# A helical minibinder against Bacteroides acyl carrier protein

The starting design is a 94-residue minibinder that lays its second and third helices across a largely helical face of acyl carrier protein from Bacteroides. All structures here are computed, and every effect on binding is a judgment drawn from a predicted interface, with nothing measured.

Target sequence: MKEEKLLKLFGEIFTEVPTNEIVLDAEFKEWEQYSSLTMMILIDKISTEFDVKLKILPLVKAETIGDILELIKG

Starting binder: SLEEAIEMLRELLRRVREEKRRVPPRNRHYLEILERLLAMFLEEVEELAEEIEEEEEEEEEEEEEEEVAEVLVQVFFWEAAYKDIIAYIEAANN

Co-folded model of the target and the binder:
Amino acid sequence: MKEEKLLKLFGEIFTEVPTNEIVLDAEFKEWEQYSSLTMMILIDKISTEFDVKLKILPLVKAETIGDILELIKG
Amino acid sequence: SLEEAIEMLRELLRRVREEKRRVPPRNRHYLEILERLLAMFLEEVEELAEEIEEEEEEEEEEEEEEEVAEVLVQVFFWEAAYKDIIAYIEAANN
Repeated sequence: MKEEKLLKLFGEIFTEVPTNEIVLDAEFKEWEQYSSLTMMILIDKISTEFDVKLKILPLVKAETIGDILELIKG
Repeated sequence: SLEEAIEMLRELLRRVREEKRRVPPRNRHYLEILERLLAMFLEEVEELAEEIEEEEEEEEEEEEEEEVAEVLVQVFFWEAAYKDIIAYIEAANN
């Protein structure tokens, strides 16, 4: 469902992060791969994969993967 | 100010579109993503600017200043993304 799909997207983008660390509580901004480029790709994929119109400011303020999941659920 | 952020976003969007036309199609993918996100963000900031003009002046001034600061930080973040994309394209062509 949406949770599994979102976690899969994070794993596809943050390829150097172990799968067991890709969980809802993950603070992905602390990961070494976190950058303007990976965040750009993430936002774009969320918009297309979930077919949702999300505002960018709430998205970039999210601290965990779970925060993003809640924005997707609306 | 949000007006300054809007002008910075418009200029960055212009630069992205120009660079997109300059590079071969095989190098356009990340520039196309950035173009879409900048357009979305610019619209969002323009809407925010309209909302602020409609609000009462004094009691919300500190919250508005923090919102403006967050917008400006995000503008610099997108400028960094642009630089990273250019560096990526340069590395891929070597």

On binder helix 2, Tyr30, Ile33, Leu34 and Leu37 gather around target Met40, while binder Arg36 forms a salt bridge with target Asp44. Farther along, binder Met40 and Phe41 cover target Ile56, and binder Glu44 hydrogen-bonds to the backbone of target Ile56 and Leu57. Helix 3 runs from a salt bridge between binder Glu70 and target Lys61, past its own aromatic Phe77 and Trp78, to hydrogen bonds with target Ser36.

Each step makes several replacements in the binder and is compared with the reference, meaning the best design so far.

## Helix 2 and its neighbours

Step 1 combines L34F, L37F and E44I, and predicted binding is far weaker. The variant has no reliable placement, so its contacts cannot be read. In the reference, both leucines rest on target Met40, where rings may be too bulky. Isoleucine also lacks the side-chain oxygens that binder Glu44 offers to the target backbone.

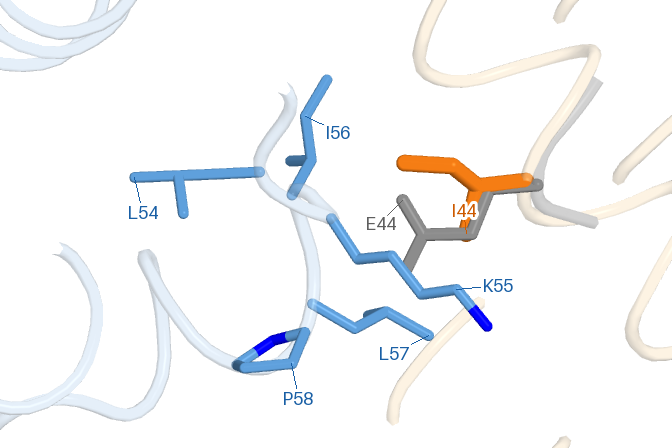
E44I overlaid on the reference pose near target Leu54 to Pro58, with the old side chain gray, the new one orange and target residues blue. Throughout, dashed lines are the polar contacts of just the one model drawn; some don't hold up in repeat predictions, and the text doesn't count them.

Step 2, with M40W, F41L and E44N, gives a poorer predicted binder. The tryptophan spreads over more of the target and hydrogen-bonds to its Leu54 backbone. However, binder Leu41 and Asn44 both lose target Leu57, and the salt bridge to target Lys61 disappears. Those losses may outweigh the added surface.

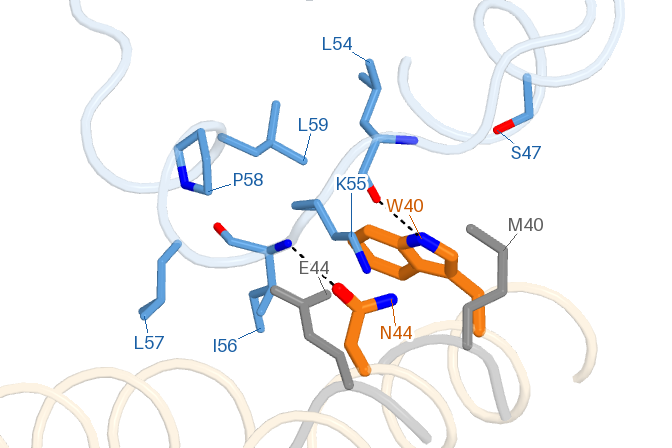
M40W and E44N beside target Ser47 and Leu54 to Leu59.

In step 3, N27Q and Y30N leave predicted binding about the same. Binder position 27 is in a loop and makes no lasting target contact with either side chain. Binder Asn30 keeps target Met40 but gives up target Leu37 and Ile41, while binder Ile85 picks up that leucine. The tyrosine ring seems dispensable.

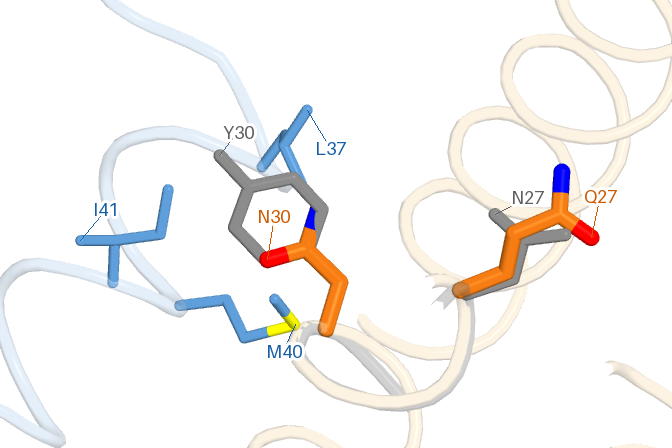
Y30N and N27Q with target Leu37, Met40 and Ile41.

Step 4 brings L34T, E44W and V71F, a set expected to hurt greatly. No dependable bound arrangement emerges. Threonine offers target Met40 less hydrocarbon than leucine, and tryptophan cannot accept backbone hydrogen bonds as glutamate does. Binder Val71, on helix 3, only grazes target Leu57 in the reference, so the role of a ring there is unclear.

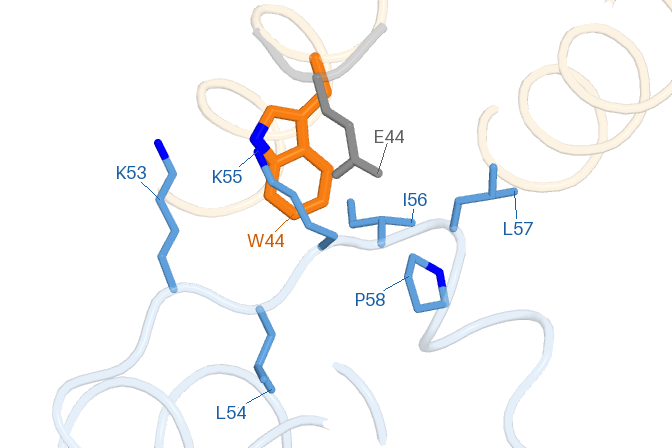
E44W alongside target Lys53 to Pro58.

## Both helices around target Met40

With L37R, E70F and Q74R in step 5, predicted binding is much weaker. The docking is too uncertain to describe. Plausibly, binder Arg37 puts a charge where leucine meets the nonpolar target Met40 and Ile43. On helix 3, Phe70 cannot form the salt bridge to target Lys61, and binder Arg74 adds charge where glutamine touches target Val60.

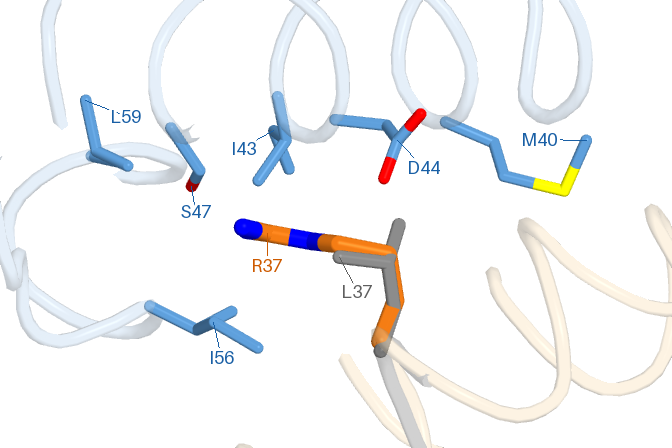
L37R superimposed on the reference pose, among target Met40, Ile43, Asp44 and Ile56.

Step 6 makes Y30E, L34Y and Q74N, and the result is a poorer predicted binder. Binder Glu30 retains only target Leu37, binder Tyr34 stays on target Met40, and binder Asn74 touches target Leu57 as well as Val60. Binder Phe77, Trp78 and Ala81 each shed some packing, which suggests that helix 3 sits less snugly.

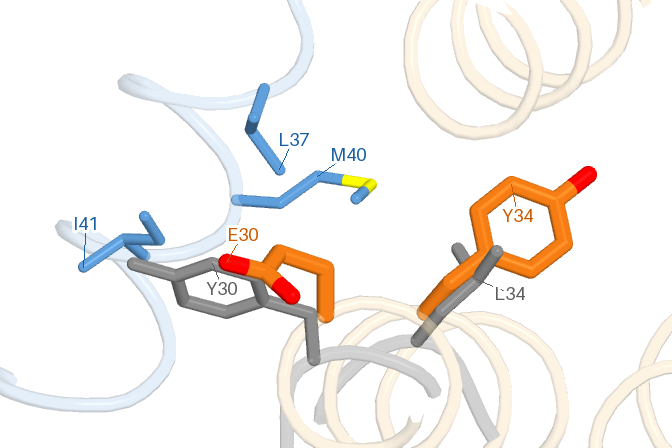
Y30E and L34Y next to target Leu37, Met40 and Ile41.

The step 7 pair, Y30M and F77Y, is expected to make little difference. Binder Met30 touches only target Ile41, and binder Tyr77 keeps target Ser36 while losing target Ser35 and Met39. The thinner packing does not explain the unchanged result, though it again suggests that binder position 30 is tolerant.

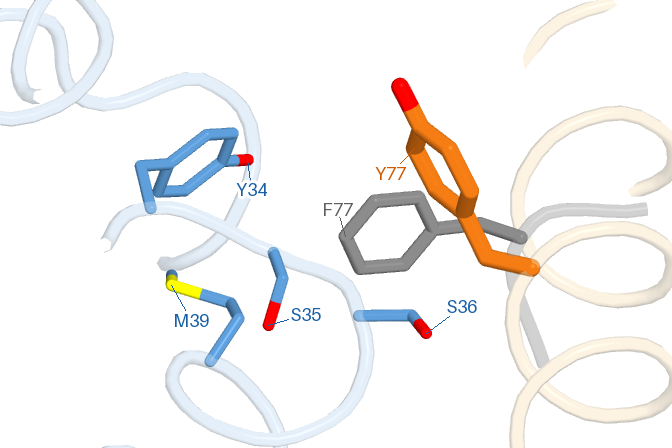
F77Y with target Tyr34, Ser35, Ser36 and Met39.

Step 8 pairs L37F with F77E and is expected to hurt. Binder Phe37 keeps the leucine's partners and adds target Asp44 and Ile56. Binder Glu77 exchanges aromatic packing for hydrogen bonds to target Ser36, while binder Asp84 loses its own bond to that serine. The new bonds may not repay the cost of removing a ring and stripping water from a carboxylate.

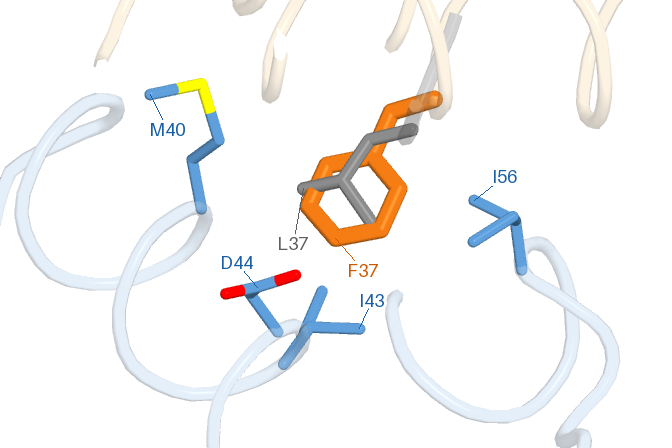
L37F amid target Met40, Ile43, Asp44 and Ile56.

After L34N and L37N in step 9, predicted binding is weaker. Binder Asn34 still touches target Met40, but binder Asn37 trades packing against target Met40 and Ile43 for a hydrogen bond to the methionine's backbone. Small polar amides probably cover this greasy patch less well than leucines, and asparagine is also less favorable in a helix.

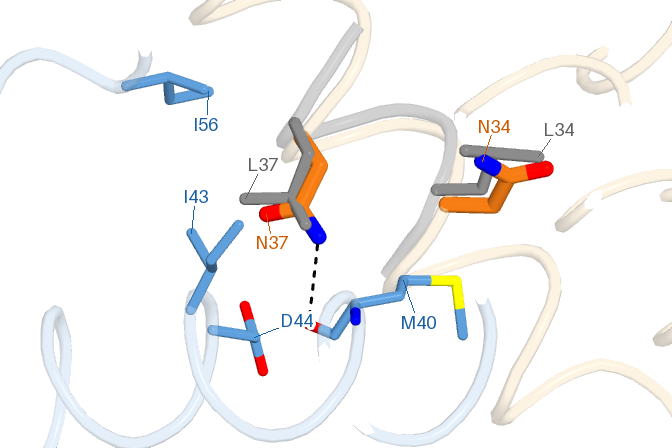
L37N and L34N facing target Met40, Ile43, Asp44 and Ile56.

## The target's Lys53 to Lys61 stretch and the interface edges

Step 10 introduces M40Q and E70D, giving a better predicted binder. Binder Gln40 stays against target Ile56, reaches target Lys53 and hydrogen-bonds to the backbone of target Leu54. Binder Asp70 preserves the salt bridge to target Lys61 and also nestles against that lysine and target Leu57. Some contacts go, including the bond from binder Glu44 to the target Leu57 backbone.

A slim polar side chain plausibly suits the exposed target loop, although the tryptophan in step 2 makes a similar bond in a poorer design. Neither replacement is tested alone, and both are carried into the new reference.

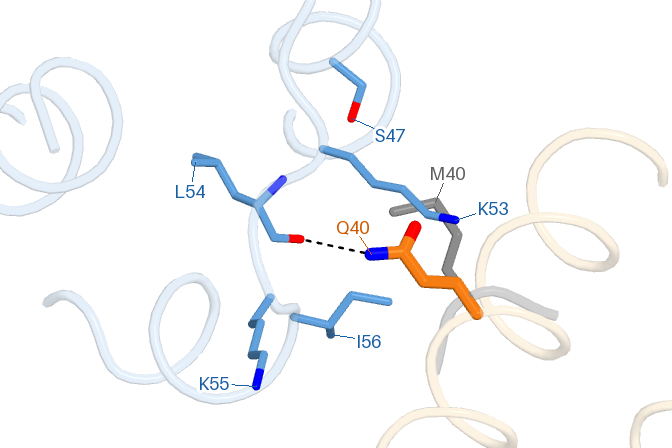
M40Q beside target Ser47 and Lys53 to Ile56.

Step 11 applies E44K, A81P and I85V, and predicted binding becomes far weaker. The binder cannot be placed with confidence. Lysine reverses the charge at binder position 44 and cannot accept a hydrogen bond from the target Ile56 backbone. Proline may distort helix 3 where it meets target Ser36, and valine shortens the side chain that reaches target Met40.

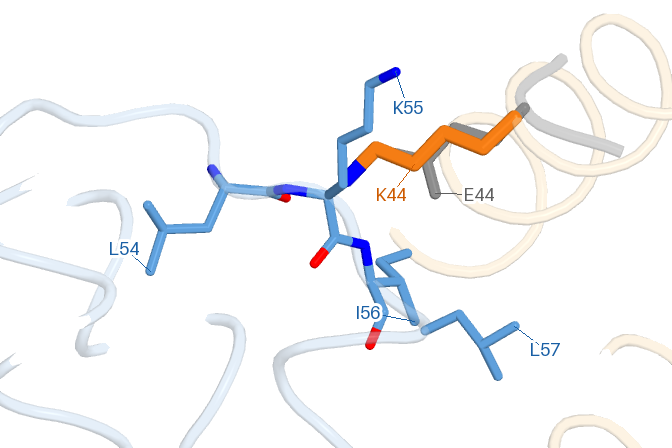
E44K laid over the reference pose, with target Leu54 to Leu57.

Y30F, I33L and D70E, in step 12, are together expected to hurt. Binder Phe30 holds only target Ile41, while binder Leu33 keeps the isoleucine's partners, target Met40 and Asp44. Binder Glu70 touches target Lys61 without a salt bridge. Renewed contacts from binder Phe41 and Glu44 to target Leu57 apparently do not compensate. This fits a preference for aspartate at binder position 70 without proving it.

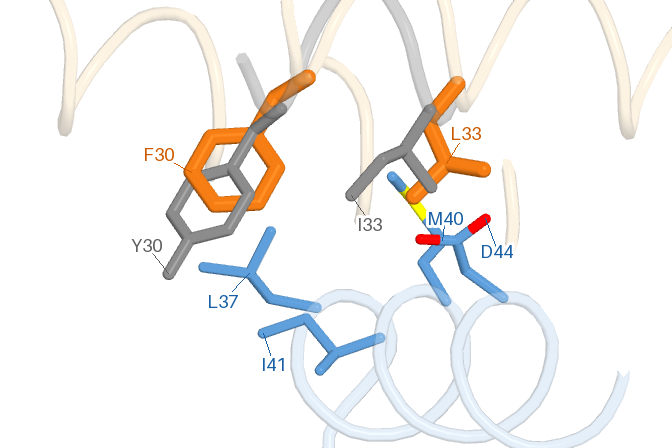
Y30F and I33L with target Leu37, Met40, Ile41 and Asp44.

## The aromatic centre and the rim near target Leu37

Step 13 combines Y30L, Q74V and W78F, and predicted binding is stronger. Binder Leu30 covers target Leu37 and Ile41, and binder Val74 adds target Leu57 to the existing contact with target Val60. Binder Phe78 lies on target Ile56, whereas the tryptophan lies on target Met40. Next door, binder Phe77 leaves target Tyr34 and Ser35 and gains target Met40 and Val60.

The smaller ring and the valine may let helix 3 settle onto the hydrophobic surface, but the credit belongs to the set. This variant becomes the reference.

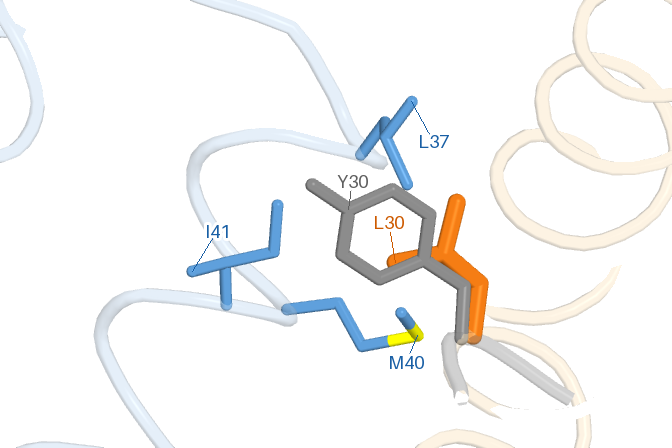
Y30L near target Leu37, Met40 and Ile41.

Step 14, with L34F, F41M and F78L, yields a much poorer predicted binder. Binder Phe34 and Met41 keep their predecessors' partners, target Met40 and Ile56 respectively. Binder Leu78, however, has no consistent target contact, and binder Phe77 comes off target Met40. A new salt bridge from binder Glu43 to target Lys53 seems unable to make up for a less well filled centre.

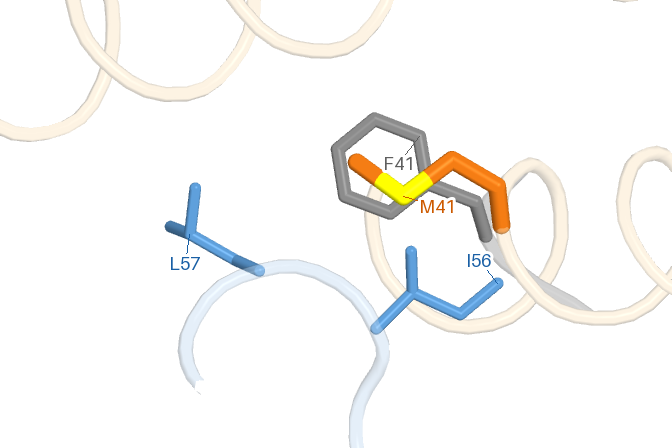
F41M beside target Ile56 and Leu57.

With F41Y and D84R in step 15, predicted binding is essentially unchanged. Binder Tyr41 rests on target Ile56 as phenylalanine does, and binder Arg84 keeps target Leu37 while adding target Ser35. The backbone of binder Ala81 gains a hydrogen bond to target Ser36, but binder Val74 loses target Val60. These shifts may cancel, and neither replacement is kept.

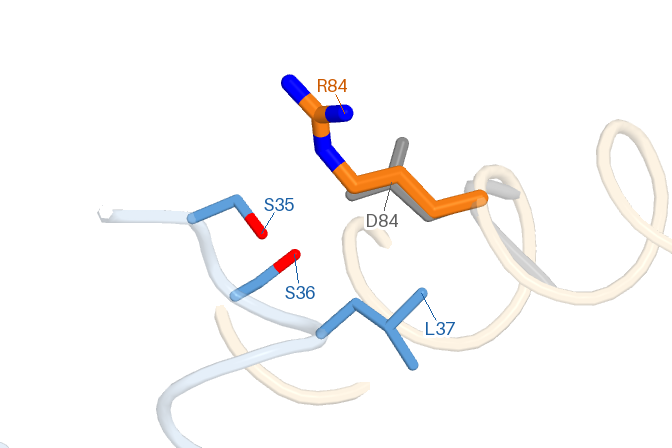
D84R with target Ser35, Ser36 and Leu37.

Step 16 joins L30M to F78Q and is expected to hurt badly. Binder Met30 retains target Leu37 and Ile41, whereas binder Gln78 only brushes target Ile56. As in step 14, binder Phe77 loses target Met40. The repeated pattern makes removal of the ring at binder position 78 the likelier cause.

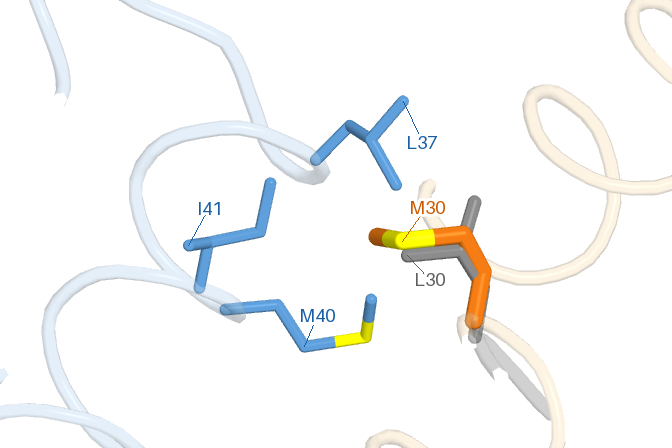
L30M next to target Leu37, Met40 and Ile41.

Step 17 tries F41Y, E66Q and D84R, which together are expected neither to help nor to hurt. The contacts shift just as in step 15, and binder position 66, on helix 3, does not steadily engage the target as either glutamate or glutamine. Its charge therefore seems unimportant here, and the reference stays.

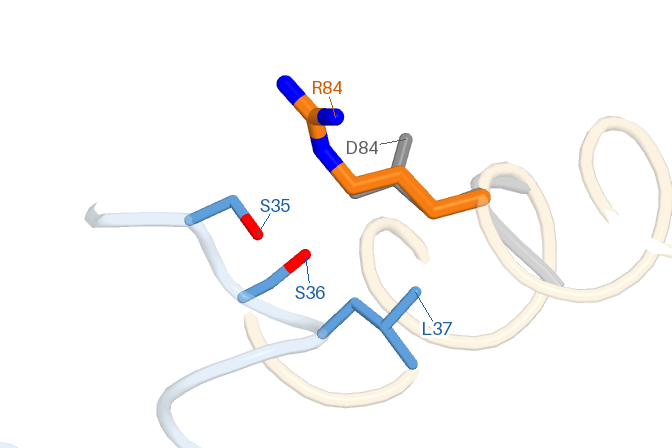
D84R in this variant, alongside target Ser35, Ser36 and Leu37.

## The whole interface

The best design is the one from step 13, carrying Y30L, M40Q, E70D, Q74V and W78F. It is a far better predicted binder than the start, and its interface is modelled with confidence.

Final binder: SLEEAIEMLRELLRRVREEKRRVPPRNRHLLEILERLLAQFLEEVEELAEEIEEEEEEEEEEEEEEEVADVLVVVFFFEAAYKDIIAYIEAANN

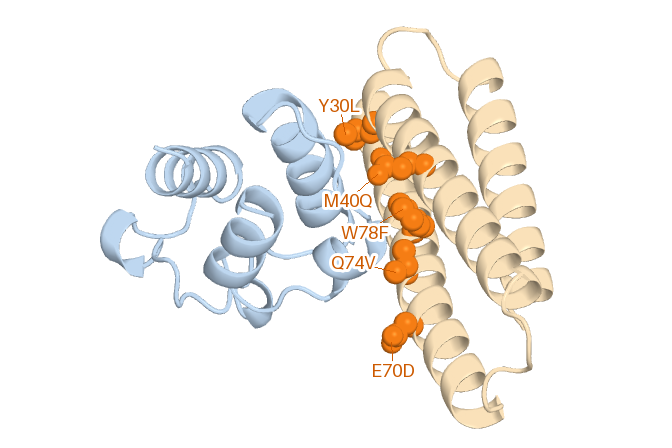
The final complex, with the target pale blue, the binder pale orange and the side chains that differ from the start as orange spheres.

The predictions favor hydrophobic cover over target Met40, Ile43, Ile56 and Val60, although replacements made in groups leave each position's preference an inference. On the binder, that means Ile33, Leu34 and Leu37 on helix 2, aromatic rings at 41, 77 and 78, and aliphatic Val74 and Ile85 on helix 3.

Around that core, they favor well placed polar groups: binder Gln40 and Glu44 for the backbone of target Leu54 and Ile56, binder Asp70 for target Lys61, and binder Arg36, which is never varied, for target Asp44. Binder positions 27, 30, 66 and 84 appear more forgiving.

The binder changes they disfavor are replacing Glu44, putting polar or bulky aromatic side chains at 34 and 37, removing the ring at 77 or 78, and probably placing proline within helix 3. Extra contacts elsewhere are not predicted to rescue those losses.